# Redesigning a Minibinder for a YokE-like PH Domain

The target is a YokE-like PH domain-containing protein, possibly one domain of a longer chain. The site combines the face of a β-sheet with neighboring loops and helices, offering hydrophobic patches interspersed with polar and basic side chains. The binder is a helical protein of 80 residues. All structures and outcomes here are model predictions, not experimental results.

Target: MKKKSKEQLRVEKYFEENNVVHDGNYIYAIKRERNLNALLMSGLLGLIFKTGVQPYYILFRDDEILFFKVGAFGGIKEFSSRVDVKDIKKIVLKKGWLNYKLILEIKVDNKVKKEIINFLKINGKAWWIQNRNNLVEGGYFDRLKEKVDSRNLIEG

Starting binder: DEEEELLFEILELALQVKHAFKEDDEETLKVVVKPIKERIDILKEEAEESDDEEYRRSRRDEVSIYALIANPIEQRLADQ

Backbone model:
């Protein structure tokens, strides 16, 4: 892409202003946040999209994964959380119908928490899709899985 | 449960489509709407081939939900 979109400029401006180093290693993704039980019982799917899932820009590094909340009008609203790669006990990347599903099992306070992250598999012109290709086709998730699996064999 | 998983996937898809709208990413919208329309056609055929009223209703409900996602895309692309 020769011309950056307004959204790309907003996201990267946030990274620059907050000294967040990035190099084609962040994507737009949806993370599951809540149990949908009460909403499913109501049957009001069109009016309740905000309660079970949340959008993020996710930055994938060798030793950490950073989650940034998407603002109501775009860009990054705020930093949300950090996952230390050494706390990841299991990683699975599945291919779905239209998306990848990334499943992380993370040790938090002697418990294991499961995070489910969804991002588009289908090609398009959105600027972050090239970053997705860098990560997936470049083997980032394969290398991360190897690191996690190797650590589990040694420690476990 | 399978119904809960389907609803999560629909919500995730809806947000991804909304993001493509916001980015003015018509290429992603074109690419995504095609498999959604194909899924709708399959669901309609499955409903027509069954005598089970509950199964038919389930398929048609799913069609309605996917149409809520696909119809705005088709309108956006037609307004070219």
């Amino acid at each position: 892409m020769k011309k950056k979109s307004k959204e790309q400029l907003r996201v990267e401006k946030y990274f620059e202003e907050n000294n967040v180093v990035h190099d084609g290693n962040y994507i737009y993704a949806i993370k599951r946040e809540r149990n949908l039980n009460a909403l499913l019982m109501s049957g009001l799917l069109g009016l309740i999209f905000k309660t079970g899932v949340q959008p993020y820009y996710i930055l994938f590094r060798d030793d950490e994964i950073l989650f940034f909340k998407v603002g109501a009008f775009g860009g990054i609203k705020e930093f949300s959380s950090r996952v230390d790669v050494k706390d990841i006990k299991k990683i699975v990347l599945k291919k779905g119908w239209l998306n990848y599903k990334l499943i992380l099992e993370i040790k938090v306070d002697n418990k294991v928490k499961k995070e489910i992250i969804n991002f588009l598999k289908i090609n398009g012109k959105a600027w972050w899709i090239q970053n997705r290709n860098n990560l997936v086709e470049g083997g980032y998730f394969d290398r991360l899985k190897e690191k996690v699996d190797s650590r589990n064999l040694i420690e476990g | 449960d399978e119904e809960e998983e389907l609803l999560f996937e629909i919500l995730e898809l809806a947000l991804q489509v909304k993001h493509a709208f916001k980015e003015d990413d018509e290429e992603t919208l074109k690419v995504v709407v095609k498999p959604i329309k194909e899924r709708i056609d399959i669901l309609k055929e499955e409903a027509e081939e069954s005598d089970d009223e509950e199964y038919r209703r389930s398929r048609r409900d799913e069609v309605s939900i996917y149409a809520l996602i696909a119809n705005p895309i088709e309108q956006r692309l037609a307004d070219q």

Binder helix 1 initially lies across target Ile30, Arg32 and Val53, while helix 2 meets target Trp97 and Leu98. Each mutant is made from, and compared with, the best sequence so far, called the working design. Mutations always refer to the binder.

## 1. Y66I

With Y66I, predicted binding goes down. Binder Tyr66, in helix 3, packs against target Trp97, whereas isoleucine makes no steady contact. The shorter side chain probably cannot reach the indole ring.

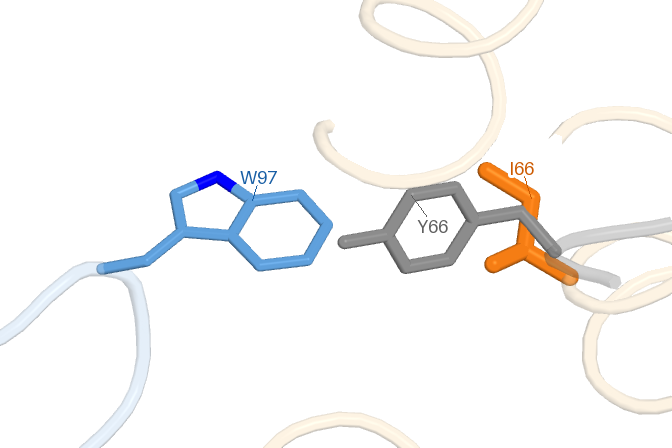
Y66I beside target Trp97, with the old side chain gray, the new one orange and target residues blue. Each close-up shows one of several predicted models, with close polar atoms joined by dashes; the discussion ignores those that don't recur across predictions.

## 2. L13R/A14K/Q16R/D25K

The L13R/A14K/Q16R/D25K mutant looks like a large step backward in the model, which cannot place it reliably. Originally, binder Leu13 meets target Leu98, Ala14 meets target Phe49, and Gln16 meets target Ile30 and Leu120. Binder Asp25 hydrogen-bonds to the backbone of target Lys125 and Ala126. Adding positive charges near these mostly nonpolar partners may be costly, but no single mutation can be blamed.

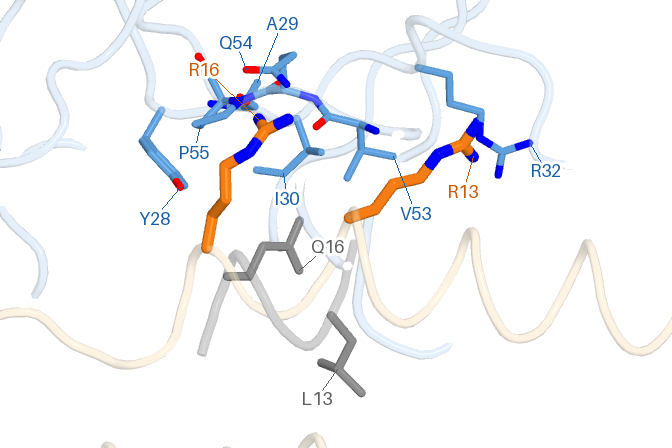
Q16R and L13R laid onto the earlier pose, near target Tyr28, Ile30, Arg32 and Val53.

## 3. E4F/E12I/D25N

Predicted binding after E4F/E12I/D25N is far weaker, with no dependable pose. Binder Glu4 only grazes the target, but Glu12 forms a salt bridge with target Arg32 and a hydrogen bond with target Asn118. Isoleucine can make neither, although changes at the other two positions may also contribute.

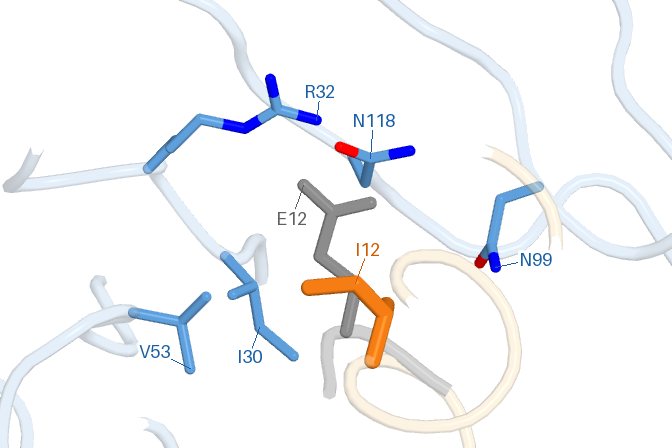
E12I near target Ile30, Arg32 and Asn118.

## 4. E12Q/H19N/Y66S

With E12Q/H19N/Y66S, computed binding falls sharply and the pose becomes uncertain. The mutations neutralize binder Glu12 and remove the rings that rest on target Tyr28 (from binder His19) and Trp97 (from binder Tyr66). Several modest losses may be adding up.

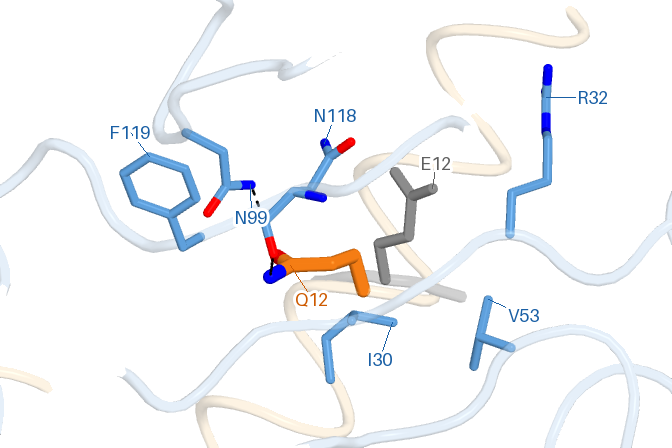
E12Q near target Arg32, Asn99 and Asn118.

## 5. L13A

The L13A mutant is predicted to be a major setback, and no convincing complex emerges. Binder Leu13 packs against target Leu98. Because this mutation stands alone, it suggests that position 13 needs more bulk than a methyl group.

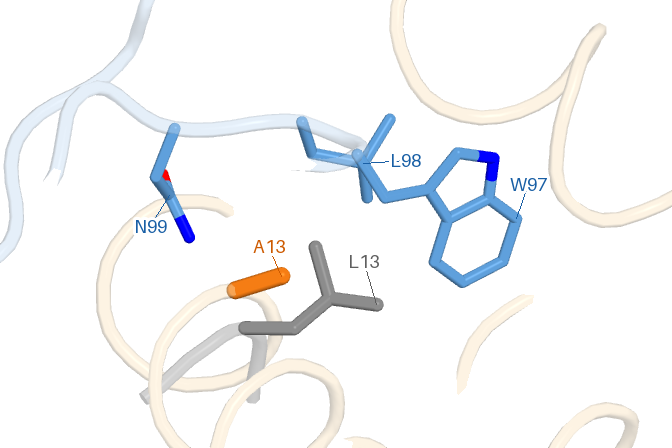
L13A beside target Trp97, Leu98 and Asn99.

## 6. L7A

Modelled binding after L7A is about the same. Binder Leu7 touches target Leu36, whereas Ala7 lies against target Leu47 and Ile48. Binder Phe8 also loses target Leu36. One hydrophobic contact seems to substitute for another, and the working design is unchanged.

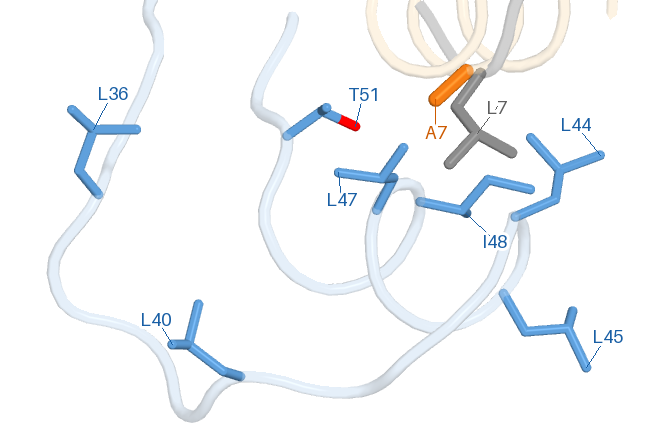
L7A among target Leu36, Leu47 and Ile48.

## 7. E5R/F8L/E9S/E23I

With E5R/F8L/E9S/E23I, expected binding declines. Binder Arg5 forfeits the glutamate's salt bridges to target Arg32 and Lys101. Binder Leu8 keeps target Arg32 but loses Leu36, Gly52 and Val53, while Ser9, like its predecessor, only brushes that arginine. Binder Ile23 removes a like-charge pairing with target Glu7 but also the hydrogen bonds to target Ser5 and Trp127. The losses apparently outweigh the relief.

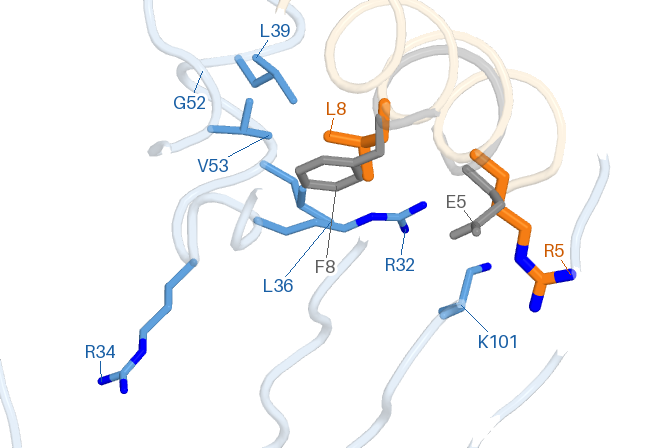
F8L and E5R near target Arg32, Leu36, Val53 and Lys101.

## 8. L11K

The L11K mutant looks like an improvement in the model. Binder Leu11 packs on target Phe49. Lysine instead hydrogen-bonds to target Thr51 and to the backbone of target Ile48 and Thr51, while lying against target Val53. It probably suits this spot because its hydrocarbon stem can pack while its amino group reaches backbone carbonyls. Binder Glu4 also gains a salt bridge to target Arg34. This mutant becomes the working design.

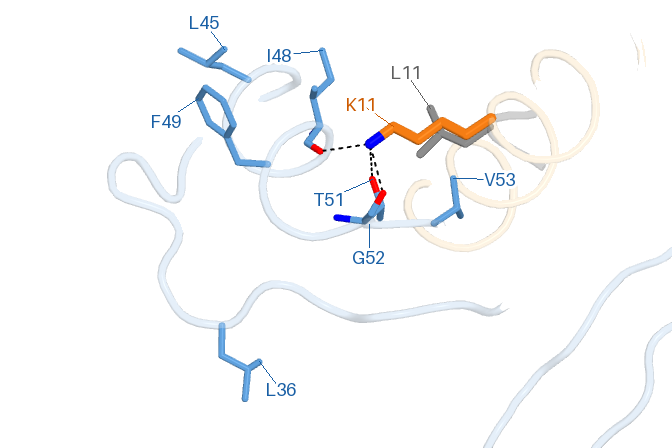
L11K near target Ile48, Phe49, Thr51 and Val53.

## 9. E9D

Predicted binding after E9D is much weaker. Binder Glu9 scarcely meets target Arg32, whereas aspartate forms salt bridges with target Arg32 and Lys101. Meanwhile, binder Glu4 loses target Arg34 and Thr51, and binder Leu7 loses target Ile48. These exchanges do not clearly explain so large a drop.

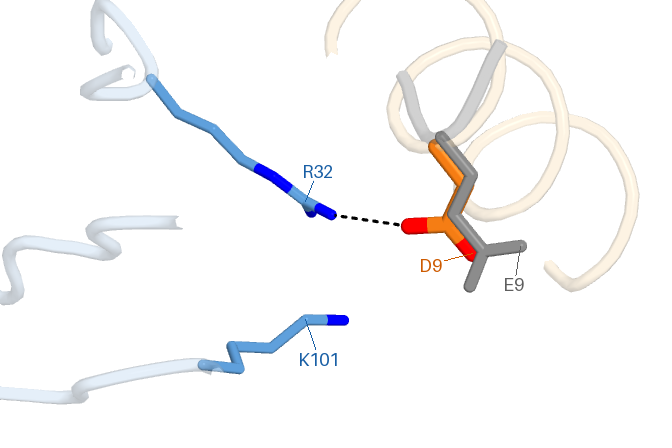
E9D beside target Arg32 and Lys101.

## 10. E5W/F8Y/L15E/H19V

With E5W/F8Y/L15E/H19V, modelled binding drops steeply, leaving no trustworthy pose. The mutations remove binder Glu5's salt bridges, add a hydroxyl to the well-packed Phe8, and eliminate His19's hydrogen bond to target Tyr57. They also put a charge where binder Leu15 meets target Ile30 and Val53. Any of these could contribute.

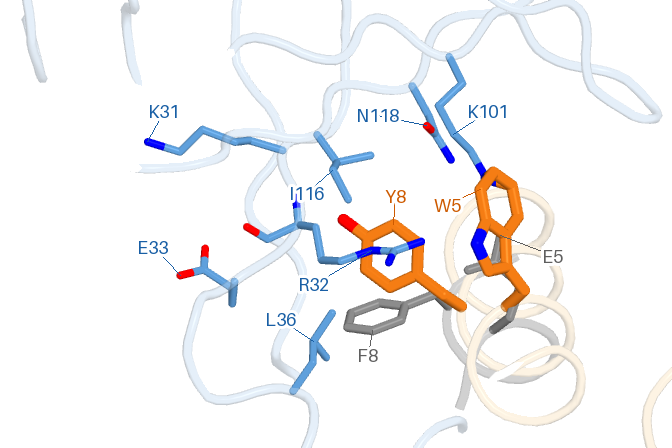
F8Y and E5W near target Lys31, Arg32, Lys101 and Ile116.

## 11. L7A/H19K/V31L

The L7A/H19K/V31L mutant is a predicted step forward. Binder Lys19 preserves the histidine's contacts with target Tyr28 and Tyr57 and adds a salt bridge to target Glu7. Binder Ala7 retains target Leu47 and Ile48, while Leu31 touches target Ile122 more lightly than valine does. The new charge pair is a plausible contributor, but its effect is not isolated. All three mutations enter the working design.

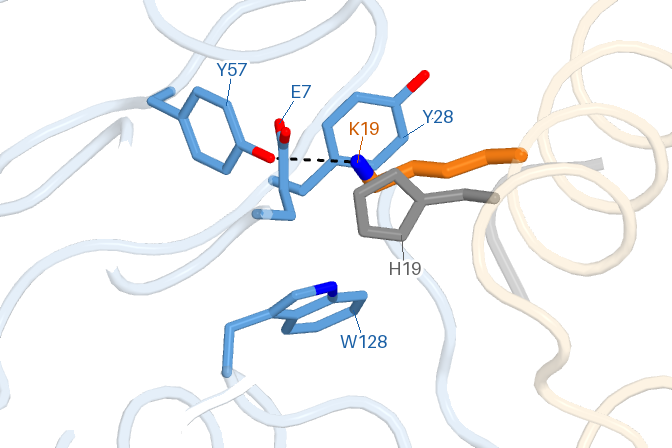
H19K near target Glu7, Tyr28 and Tyr57.

## 12. L6P/K11E/E12D/K19G

Computed binding after L6P/K11E/E12D/K19G is far weaker, and the binder finds no reliable placement. Glutamate cannot donate binder Lys11's hydrogen bonds to the target backbone, and glycine erases Lys19's side-chain contacts. Proline replaces a leucine resting on target Leu44 and may distort helix 1, while aspartate shortens the reach toward target Asn99. Their separate effects are unknown.

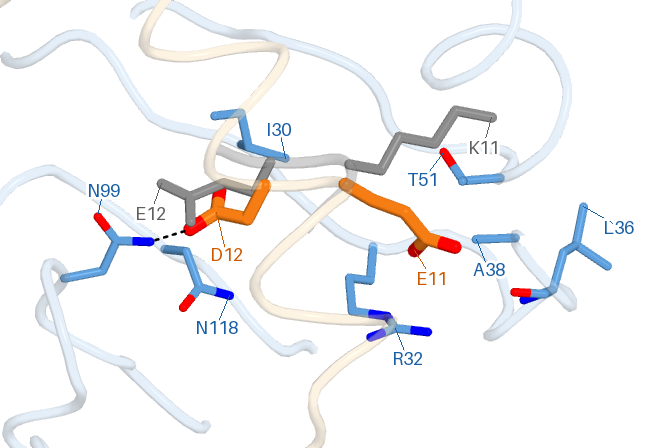
K11E and E12D near target Ile30, Arg32, Thr51 and Asn99.

## 13. L15F/V32E/R39W

With L15F/V32E/R39W, predicted binding falls markedly and the pose is unresolved. Larger rings may crowd target Ile30 and Val53 at binder position 15, or target Trp97 at position 39. Binder Glu32 also brings charge near the nonpolar target Leu98 and Ile122, which valine touches lightly.

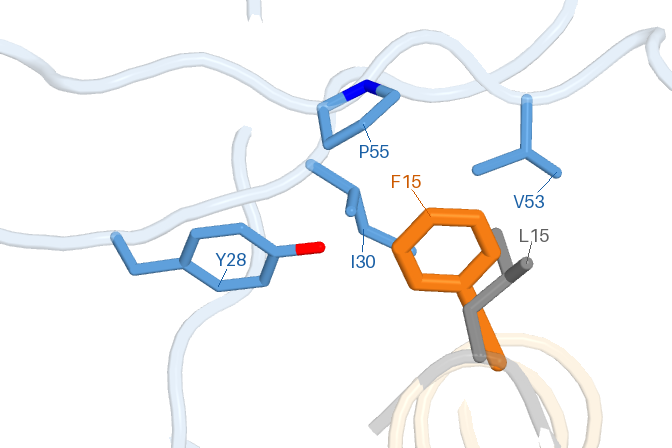
L15F near target Tyr28, Ile30 and Val53.

## 14. E12S/L13H/Q16F/R39H

The E12S/L13H/Q16F/R39H mutant comes out ahead in the prediction. Binder Phe16 keeps the glutamine's contacts with target Tyr28, Ile30 and Leu120 and extends to Asn118 and Phe119. Binder His13 retains target Leu98, adds Trp97 and hydrogen-bonds to Asn99. Binder Ser12 bonds to target Asn118 instead of Asn99, and His39 still rests on target Trp97.

Broader ring packing may explain the gain, which comes despite losing binder Lys19's salt bridge. Position 12 evidently need not be acidic in this setting. All four mutations join the working design, with no individual credit possible.

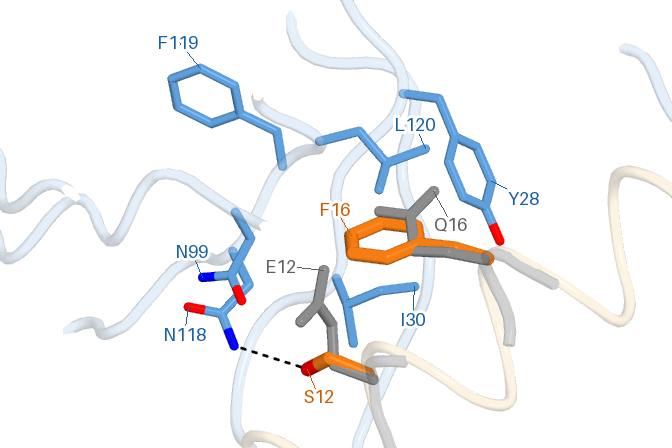
Q16F and E12S near target Tyr28, Ile30, Asn118 and Leu120.

## 15. E3A/E9D/L15A

Expected binding after E3A/E9D/L15A is essentially unchanged, so the working design stands. Binder position 3 remains peripheral, and Ala15 keeps target Ile30 but loses Val53. Binder Asp9 retains target Lys101 and Asn118 but loses Asn99, while Glu5 gains a salt bridge to that lysine. The earlier penalty for E9D thus appears to depend on the surrounding sequence.

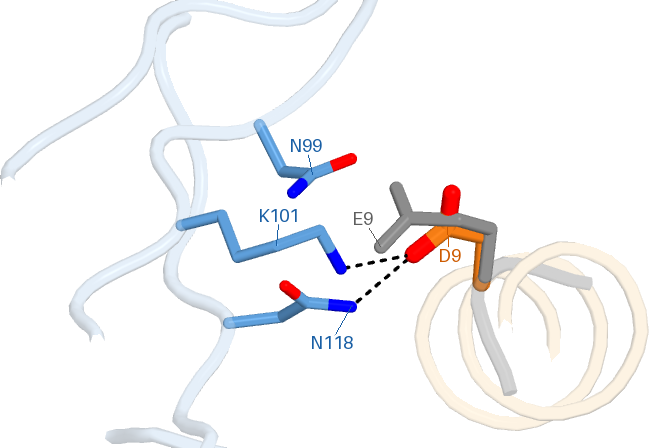
E9D near target Asn99, Lys101 and Asn118.

## 16. P35D

With P35D, modelled binding goes down. Like the proline, binder Asp35 packs against target Trp97 and Leu98, but a carboxylate is probably a poor match for these nonpolar surfaces. Elsewhere, binder Lys19 regains its salt bridge, while binder Glu9, Lys11 and Glu27 lose hydrogen bonding.

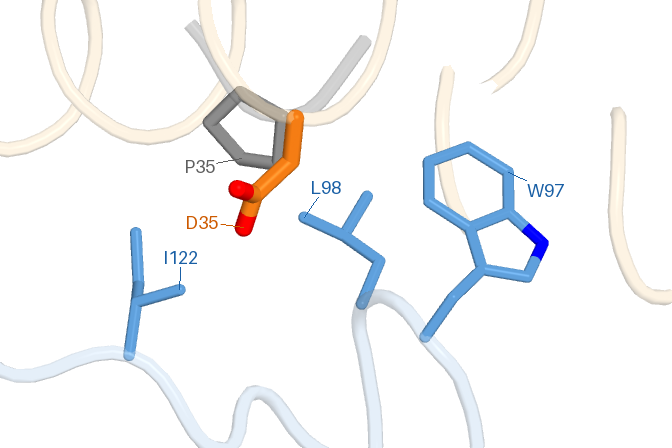
P35D beside target Trp97, Leu98 and Ile122.

## 17. A7F/F8H/S12H/H39V

The A7F/F8H/S12H/H39V mutant looks far worse in the model, with no credible docking. Binder Phe8 nestles among target residues including Ile30, Arg32, Val53 and Ile116, where histidine would be smaller and more polar. New rings at binder positions 7 and 12 may crowd the interface, while valine removes the ring facing target Trp97. The causes cannot be separated.

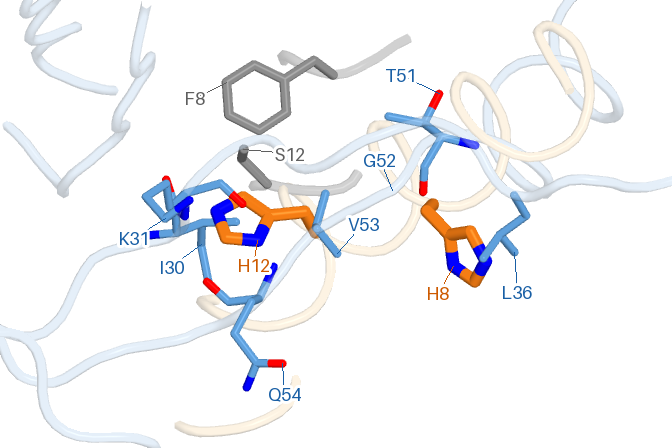
F8H and S12H laid onto the earlier pose, near target Ile30, Lys31, Thr51 and Val53.

## 18. E9D/E23A/P35A/Q75K

Predicted binding after E9D/E23A/P35A/Q75K is about level, and the mutations are not kept. Binder Asp9 again loses target Asn99. Binder Ala23 removes the like charge beside target Glu7, which now pairs with binder Lys19. Binder Ala35 only skims target Trp97 and Leu98, and position 75 stays out of steady contact. Gains and losses may cancel.

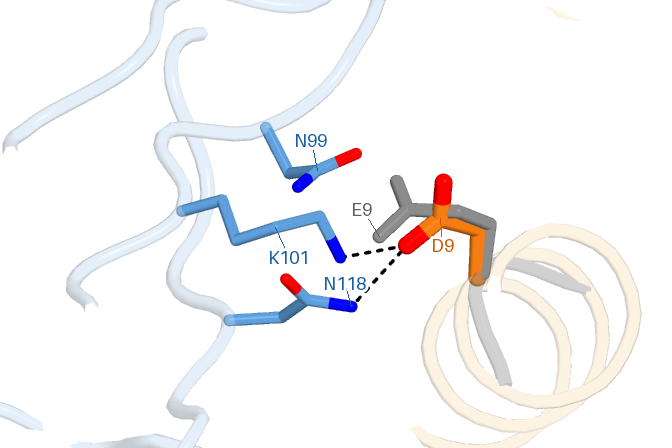
E9D beside target Asn99, Lys101 and Asn118.

## The resulting design

The best design overall is mutant 14, carrying L7A/L11K/E12S/L13H/Q16F/H19K/V31L/R39H. It is predicted to bind far better than the starting sequence, with a confidently modelled interface.

Final binder: DEEEELAFEIKSHALFVKKAFKEDDEETLKLVVKPIKEHIDILKEEAEESDDEEYRRSRRDEVSIYALIANPIEQRLADQ

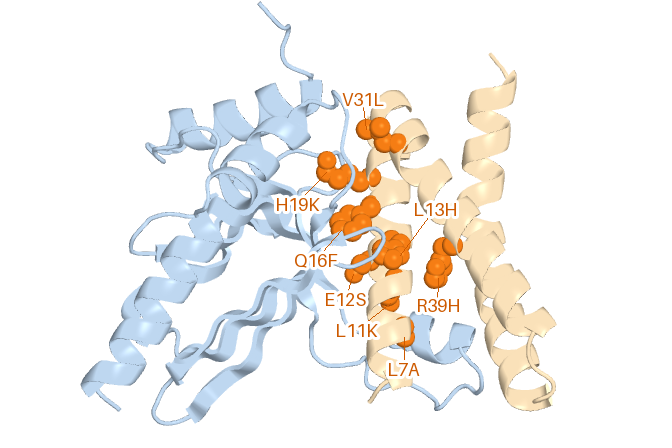
The final complex, with the target pale blue, the binder pale orange and side chains that differ from the start as orange spheres.

## What the target asks of a binder

The predictions favor an interface carried by binder helix 1, with phenylalanines at positions 8 and 16 covering the sheet around target Ile30. Lysine at 11, the only mutation to improve the prediction by itself, reaches the target backbone around Ile48 and Thr51. Small residues fit at binder positions 7 and 12, while Glu9 and Lys19 supply polar contacts to target Lys101 and Tyr57, respectively.

Around target Trp97 and Leu98, the predictions favor a substantial side chain at binder position 13, proline at 35 and tyrosine at 66. They argue against alanine at 13, aspartate at 35 and isoleucine at 66. Aspartate at 9 is risky, and added bulk or charge at 15 is suspect, though tested only in combination. A new salt bridge is not enough to ensure a predicted gain, so each must be weighed against the packing and hydrogen bonds lost with it.